An antibody Fv against a BrnT family toxin

The target is a BrnT family toxin from Acidobacteriota, possibly a single domain of the protein. The site spans strands, a helix and nearby loops, and mixes hydrophobic and acidic side chains.

Target sequence: MKFTWDENKARKVKDEHKVEFDKIFDIFEDDFSLDIIDEKHSTPNETRFIIVGLTAEYGLIHLVYTMPSDEEIHFITARKAGKFYVEQYEENIRRT

Starting Fv: VH: EVQLVESGGGLVQPGGSLRLSCAASGFSFSWYPIHWVRQAPGKGLEWVAGIKPRRGTTYYADSVKGRFTISADTSKNTAYLQMNSLRAEDTAVYYCARLRFGPYRPFDYWGQGTLVTVSS VL: DIQMTQSPSSLSASVGDRVTITCRASQFVRSYLLAWYQQKPGKAPKLLIYGASNLQSGVPSRFSGSGSGTDFTLTISSLQPEDFATYYCQQSQSYPFTFGQGTKVEIK

A model of the two together, with the target as the first chain:
Amino acid sequence: MKFTWDENKARKVKDEHKVEFDKIFDIFEDDFSLDIIDEKHSTPNETRFIIVGLTAEYGLIHLVYTMPSDEEIHFITARKAGKFYVEQYEENIRRT
Amino acid sequence: EVQLVESGGGLVQPGGSLRLSCAASGFSFSWYPIHWVRQAPGKGLEWVAGIKPRRGTTYYADSVKGRFTISADTSKNTAYLQMNSLRAEDTAVYYCARLRFGPYRPFDYWGQGTLVTVSS
Amino acid sequence: DIQMTQSPSSLSASVGDRVTITCRASQFVRSYLLAWYQQKPGKAPKLLIYGASNLQSGVPSRFSGSGSGTDFTLTISSLQPEDFATYYCQQSQSYPFTFGQGTKVEIK
Repeated sequence: MKFTWDENKARKVKDEHKVEFDKIFDIFEDDFSLDIIDEKHSTPNETRFIIVGLTAEYGLIHLVYTMPSDEEIHFITARKAGKFYVEQYEENIRRT
Repeated sequence: EVQLVESGGGLVQPGGSLRLSCAASGFSFSWYPIHWVRQAPGKGLEWVAGIKPRRGTTYYADSVKGRFTISADTSKNTAYLQMNSLRAEDTAVYYCARLRFGPYRPFDYWGQGTLVTVSS
Repeated sequence: DIQMTQSPSSLSASVGDRVTITCRASQFVRSYLLAWYQQKPGKAPKLLIYGASNLQSGVPSRFSGSGSGTDFTLTISSLQPEDFATYYCQQSQSYPFTFGQGTKVEIK
């Protein structure tokens, strides 16, 4: 699996959200993650996905990504999860 | 290219055991859940078990729980289905399938299947 | 458990016909967790539609999917000879994952 991103966006996300893309790869190891389609920002040619999951460095992260191929995950933006997603994540743990 | 190849099927008596293998290639095995789906002769598809290879989390249908064990060896890119206490109703073609990464979770690639026959 | 019920169980149609297969879930299923498969005799199932309406790569555009909630539809707009198969819907919302009982499509 290859991880890619736009370096300009990575700098903006680091500056504005205080999240470094290369420190959140473990988000995909969270069995209790929320996996959602980003319907607002998806196009017919590019589906955007949201994962809300725990990271060692930052706790609960909201990551927007695409998959250009089966072997590439392209990061769009990330931030610490807001209240709505924290509540949804905690509900997901209780149901499992 | 993504490939899944099942093996280990055969004829076994009721109460017997078999171990099926699902050899995977052409993708990052540890990132994709692997599932077993079976089809009895002339019947529909029935989900049996699934595993997330990285963490080893497993899931089972009630009809096989306690008798079947799914496992994975990420160093060999292979998933296994250990089938114990086999019954006549376990007779089926057993497919392994890859669950697509991300939120859609379809079975996007399937093996060609291996036949298990449980008969006296 | 979510039960998936297909209708009809079998059908006969002519080449060129529009074919519609329905799938009803016993509970609400999020559309993005609904898939359709084609299976030809002696072969493994093949993914046709994911997320209720998204066409899998390499699948002919005569196949389409629609629906939400508990009611989902697979449509073949102009049936071809190679479309002889059994079709299954499937949900991946909750364990156990479940398939419809299948719809066998035969040419008259």

Residues are numbered sequentially along each chain. The complexes were modeled, and every binding outcome is a prediction from those models rather than a measurement. Each step mutated the incumbent, the best design up to that point.

The first step changed light-chain arginine 30 to lysine, where the arginine had no steady target contact. The mutation was predicted to be binding-neutral and was not kept. The lysine made no lasting contact either, consistent with a position outside the interface.

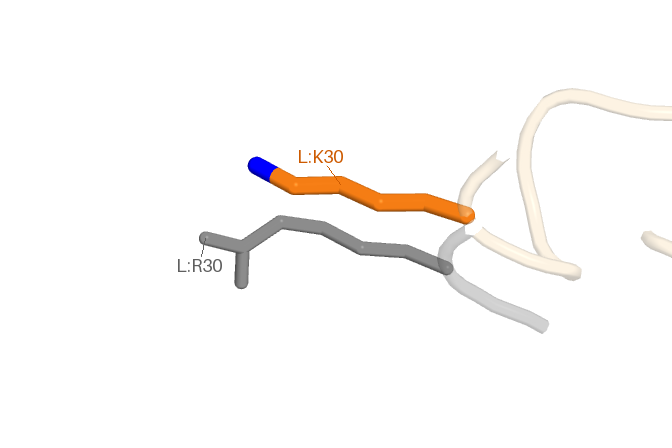
Light-chain arginine 30 to lysine, with no target residue near enough to draw; close-ups show old side chains in gray, new ones in orange and target residues in blue. These views use one predicted model apiece and draw its polar contacts as dashes; only those that persist from model to model count as bonds in the text.

The next step paired that same mutation with heavy-chain tyrosine 32 to arginine. Tyr32 had hydrogen-bonded to the backbone of target Asp70. Predicted association was favored over the incumbent, and both mutations were carried forward. Arg32 kept the backbone bond and added salt bridges to target Asp70 and Glu71, while heavy-chain Ser28 gained packing against target Met1. Since the lysine alone had been neutral, the gain probably came from placing a positive charge beside this acidic loop.

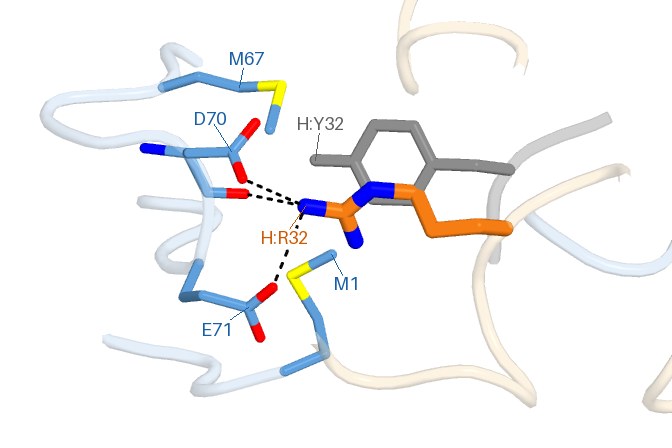
Heavy-chain tyrosine 32 to arginine, with target Met1, Met67, Asp70 and Glu71.

Heavy-chain phenylalanine 27 and threonine 57 then both went to isoleucine. Phe27 had grazed target Glu71, while Thr57 packed against target Asp31 and hydrogen-bonded to it. The pair greatly weakened predicted binding. Ile27 had no steady contact, and Ile57, lacking a hydroxyl, only brushed target Glu29 and Asp31. Heavy-chain Ser28 also lost its hold on target Met1 and its backbone bond to Glu71, so either mutation could have been responsible.

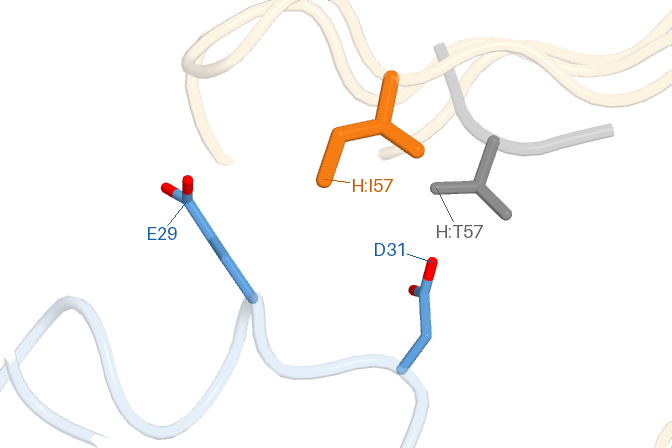
Heavy-chain threonine 57 to isoleucine, with target Glu29 and Asp31.

Next came heavy-chain arginine 55 to lysine and glycine 102 to phenylalanine. Arg55 had packed on target Glu29 and bonded to its backbone; Gly102 lay in marginal contact with target Asp35 and Tyr65. The modeled effect on binding was about neutral, and the incumbent stood. Phe102 packed against target Phe28, Asp35 and Ile51, but Lys55 dropped the backbone bond and heavy-chain Thr57 let go of target Asp31. Gains and losses may have canceled.

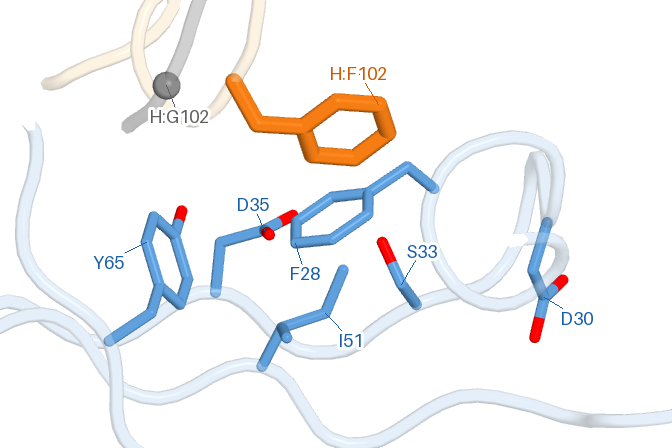
Heavy-chain glycine 102 to phenylalanine, with target Phe28, Asp30, Ser33, Asp35, Ile51 and Tyr65.

Heavy-chain proline 33, which had no steady target contact, was then changed to alanine. This came out better in the prediction and became the incumbent. Ala33 stayed off the target too, so contacts did not explain the gain. Removing the proline may have let the loop carrying Trp31 and Arg32 settle more comfortably.

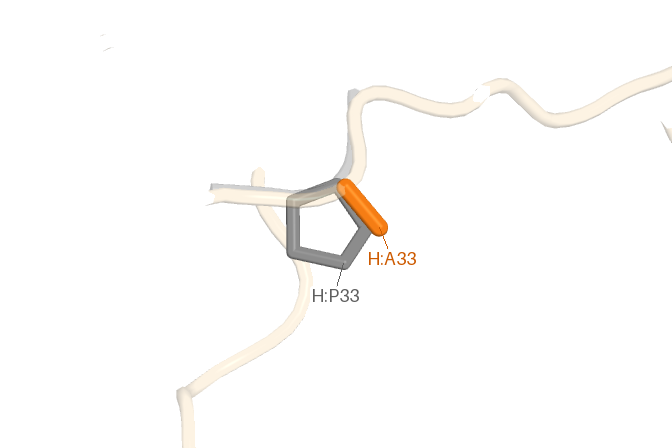
Heavy-chain proline 33 to alanine, with no target residue near enough to draw.

The following step was heavy-chain arginine 55 to aspartate. In this incumbent, Arg55 held target Glu29 by packing, a backbone hydrogen bond and a salt bridge. Computed binding strength was far lower. Asp55 put a negative charge beside Glu29, and heavy-chain Thr57 lost target Asp31; new contacts elsewhere with target Asp35 did not compensate. With lysine tolerated earlier, charge repulsion was the likeliest explanation.

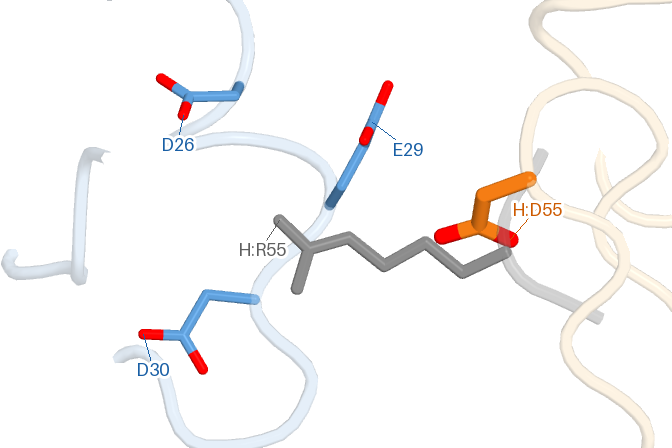
Heavy-chain arginine 55 to aspartate, with target Asp26, Glu29 and Asp30.

Heavy-chain tyrosine 104 to leucine was then combined with light-chain tyrosine 32 to tryptophan. The former tyrosine had packed on target Ile37 and Phe49, the latter on Ile36 and Ile37. The result was a large predicted loss for binding. Leu104 scarcely reached its partners, Trp32 kept only Ile37, and heavy-chain Pro103 came away from both isoleucines. Packing on this hydrophobic patch had apparently loosened, though the step could not separate the two mutations.

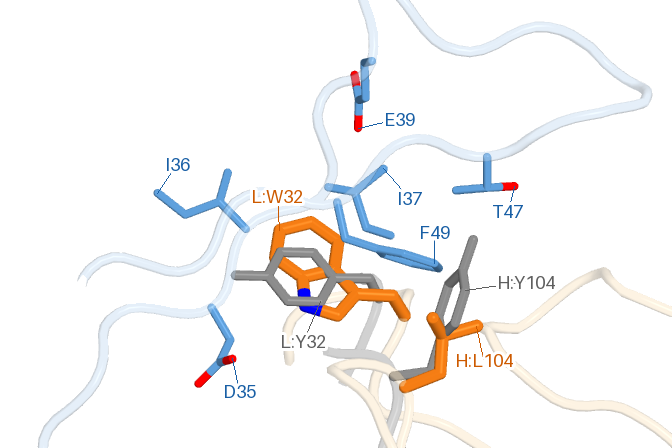
Light-chain tyrosine 32 to tryptophan and heavy-chain tyrosine 104 to leucine, with target Asp35, Ile36, Ile37, Glu39, Thr47 and Phe49.

Heavy-chain isoleucine 34 to methionine came next, with heavy-chain proline 53 to threonine. Neither original residue touched the target steadily. For the binder carrying both, modeled association was favored, and it became the incumbent. The new side chains also made no steady target contact. An indirect effect on loop shape was plausible, but neither mutation could be credited alone.

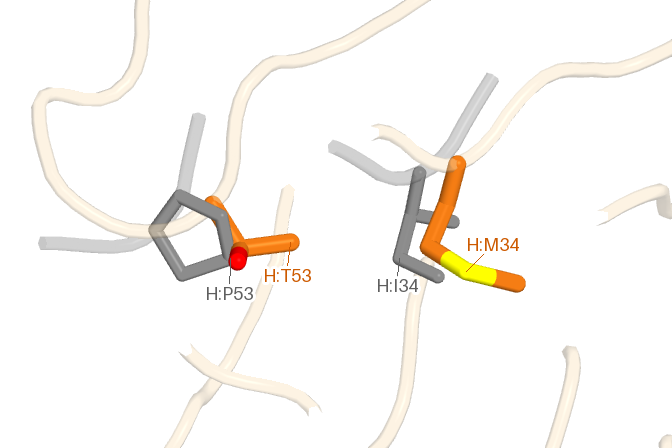
Heavy-chain isoleucine 34 to methionine and proline 53 to threonine, with no target residue near enough to draw.

Another step changed heavy-chain arginine 54 to lysine and light-chain leucine 33 to threonine. Arg54 had packed and formed a salt bridge with target Glu29; Leu33 had no lasting contact. The pair had essentially no effect on predicted binding and was dropped. Thr33 remained off the target, and Lys54 kept the packing without the salt bridge, suggesting that this particular bridge was dispensable.

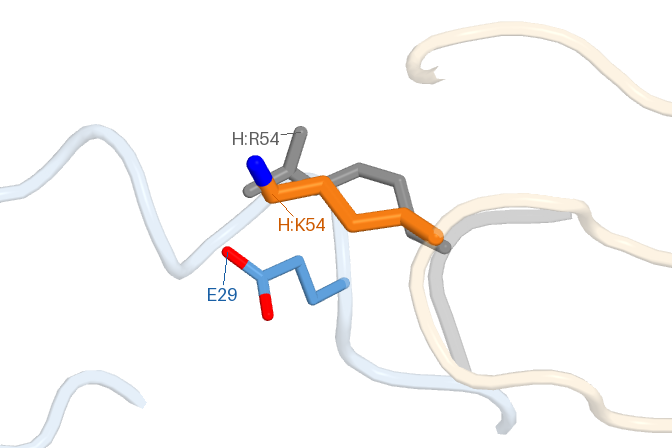
Heavy-chain arginine 54 to lysine, with target Glu29.

Heavy-chain tyrosine 104 to leucine was then tried alone, again replacing the ring that lay on target Ile37 and Phe49. The prediction made it strongly detrimental to binding. Leu104 still packed on both, yet heavy-chain Pro103 once more lost target Ile36 and Ile37. Hydrophobicity alone seemed insufficient: the broad, flat ring probably also helped seat the neighboring proline.

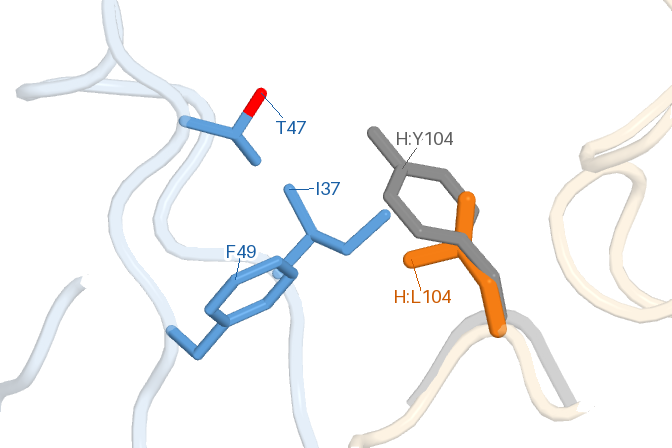
Heavy-chain tyrosine 104 to leucine, with target Ile37, Thr47 and Phe49.

In the same loop, heavy-chain phenylalanine 101 went to valine and proline 103 to glycine. Phe101 had packed among target Met1, Phe28, Met67 and Ile73, and Pro103 against Asp35, Ile36, Ile37 and Phe49. Set against the incumbent, the variant was computed to be far worse. The pose shifted, Val101 reached only Phe28, and Gly103 made just a backbone hydrogen bond to Asp35. Together the smaller residues presumably buried too little surface and left the loop more flexible.

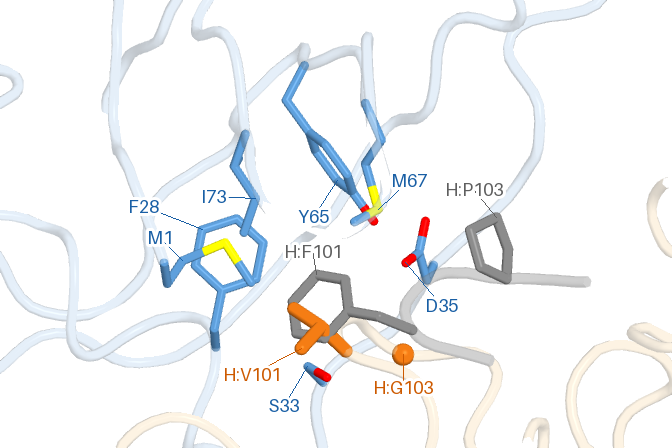
Heavy-chain phenylalanine 101 to valine and proline 103 to glycine, with target Met1, Phe28, Ser33, Asp35, Tyr65, Met67 and Ile73.

The next step returned heavy-chain arginine 32 to tyrosine, alongside heavy-chain tyrosine 104 to leucine. Arg32 had bridged target Asp70 and Glu71, and Tyr104 had covered Ile37 and Phe49. Predicted binding strength was much lower. Tyr32 offered packing and hydrogen bonds but no salt bridges, Leu104 kept only Phe49, and heavy-chain Pro103 again slipped off the isoleucines. Because Leu104 alone had been so costly, this said little about the reversion.

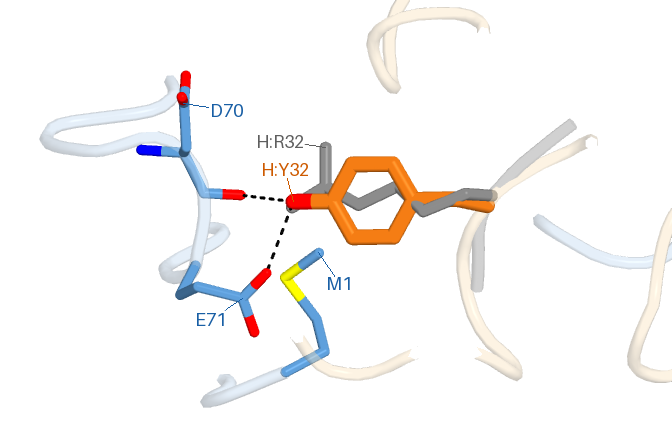
Heavy-chain arginine 32 to tyrosine, with target Met1, Asp70 and Glu71.

Heavy-chain tryptophan 31 to arginine was then paired with heavy-chain arginine 98 to leucine. Trp31 had rested on target Met1 and Phe3, and Arg98 had formed a salt bridge with Asp70. This was a large predicted loss, although the binder could not be placed reliably enough to read new contacts. Putting charge on a hydrophobic patch and removing a carboxylate's partner were both plausible causes.

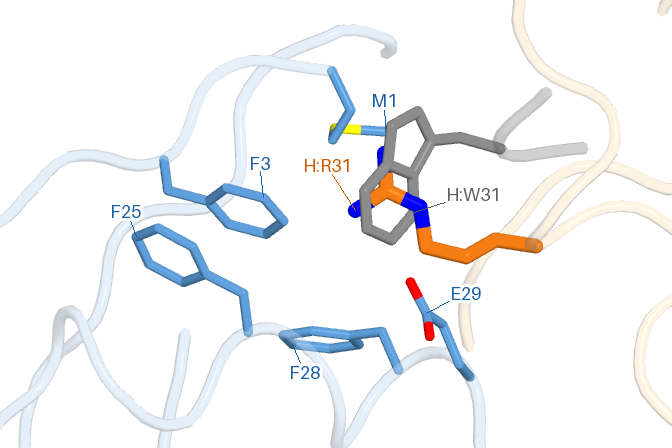
Heavy-chain tryptophan 31 to arginine, with target Met1, Phe3, Phe25, Phe28 and Glu29.

Then came heavy-chain serine 28 to leucine and arginine 54 to glutamate. Ser28 had hydrogen-bonded to target Glu71 and the Met1 backbone, while Arg54 paired with Glu29. Modeled association was disfavored relative to the incumbent, though less severely than in the preceding step. Leu28 retained only its backbone bond to Glu71, and Glu54 hardly met Glu29. Heavy-chain Thr57 also lost target Asp31, and Tyr104 lost Phe49. The missing hydroxyl, the reversed charge or both may have been to blame.

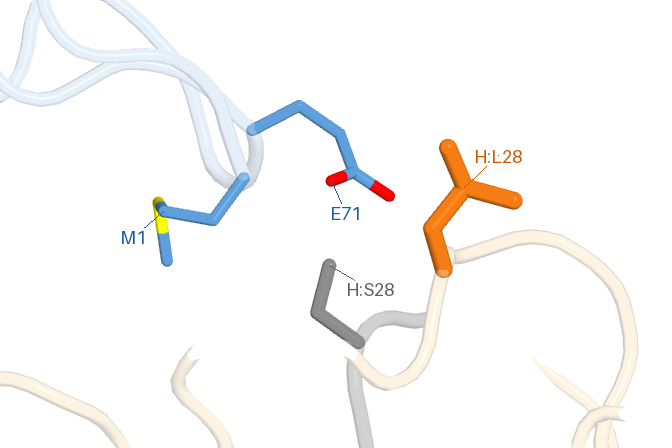
Heavy-chain serine 28 to leucine, with target Met1 and Glu71.

Heavy-chain arginine 55 to lysine was also tried with heavy-chain threonine 57 to serine, replacing the residues that held target Glu29 and Asp31, respectively. Predicted binding was essentially unchanged, and the incumbent stayed. Lys55 kept the backbone bond to Glu29 and moved its salt bridge to Asp31, to which Ser57 still hydrogen-bonded. Preserving the charge and the hydroxyl seemed to be enough.

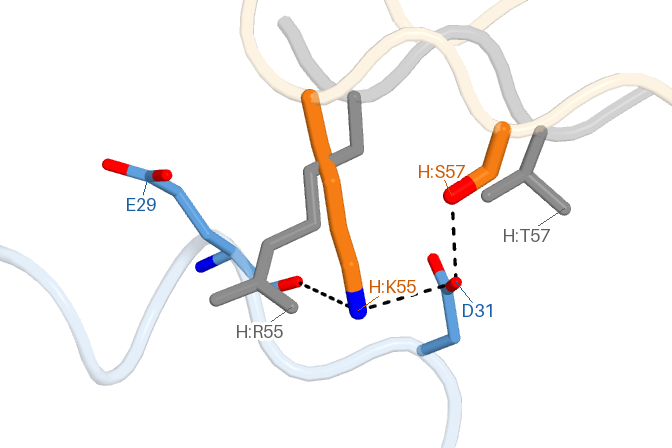
Heavy-chain arginine 55 to lysine and threonine 57 to serine, with target Glu29 and Asp31.

The best design carried heavy-chain Arg32, Ala33, Met34 and Thr53, plus light-chain Lys30. It was predicted to bind far better than the start, with a confidently modeled interface, although Arg32 was the only new residue in steady contact with the target.

Final Fv: VH: EVQLVESGGGLVQPGGSLRLSCAASGFSFSWRAMHWVRQAPGKGLEWVAGIKTRRGTTYYADSVKGRFTISADTSKNTAYLQMNSLRAEDTAVYYCARLRFGPYRPFDYWGQGTLVTVSS VL: DIQMTQSPSSLSASVGDRVTITCRASQFVKSYLLAWYQQKPGKAPKLLIYGASNLQSGVPSRFSGSGSGTDFTLTISSLQPEDFATYYCQQSQSYPFTFGQGTKVEIK

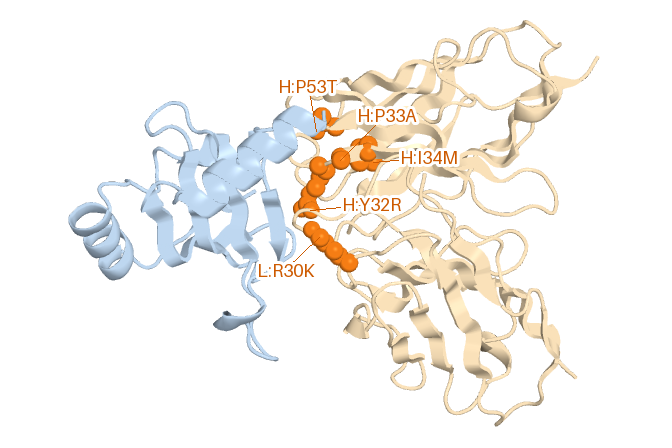
The final complex, with the target in pale blue, the binder in pale orange and side chains that differ from the start as orange spheres.

Overall, the predictions favored a hydrophobic center flanked by positive charge. Heavy-chain Trp31, Phe101, Pro103 and Tyr104, with light-chain Tyr32, supplied rings to cover the target's Met1, Phe3, Phe28, Ile36, Ile37, Phe49, Met67 and Ile73. The evidence was firmest for Tyr104, the only one of these mutated alone. Target Asp70 and Glu71 were well served by heavy-chain arginines at 32 and 98 and a small hydroxyl at 28. Target Glu29 and Asp31 suited heavy-chain Lys52, arginine or lysine at 54 and 55, and threonine or serine at 57. The models argued against acidic residues facing Glu29, smaller side chains at heavy-chain 101, 103 and 104, and aliphatic replacements for the hydroxyls, though much of that evidence came from paired mutations. They also favored exploring heavy-chain positions 33, 34 and 53, just behind the contacts.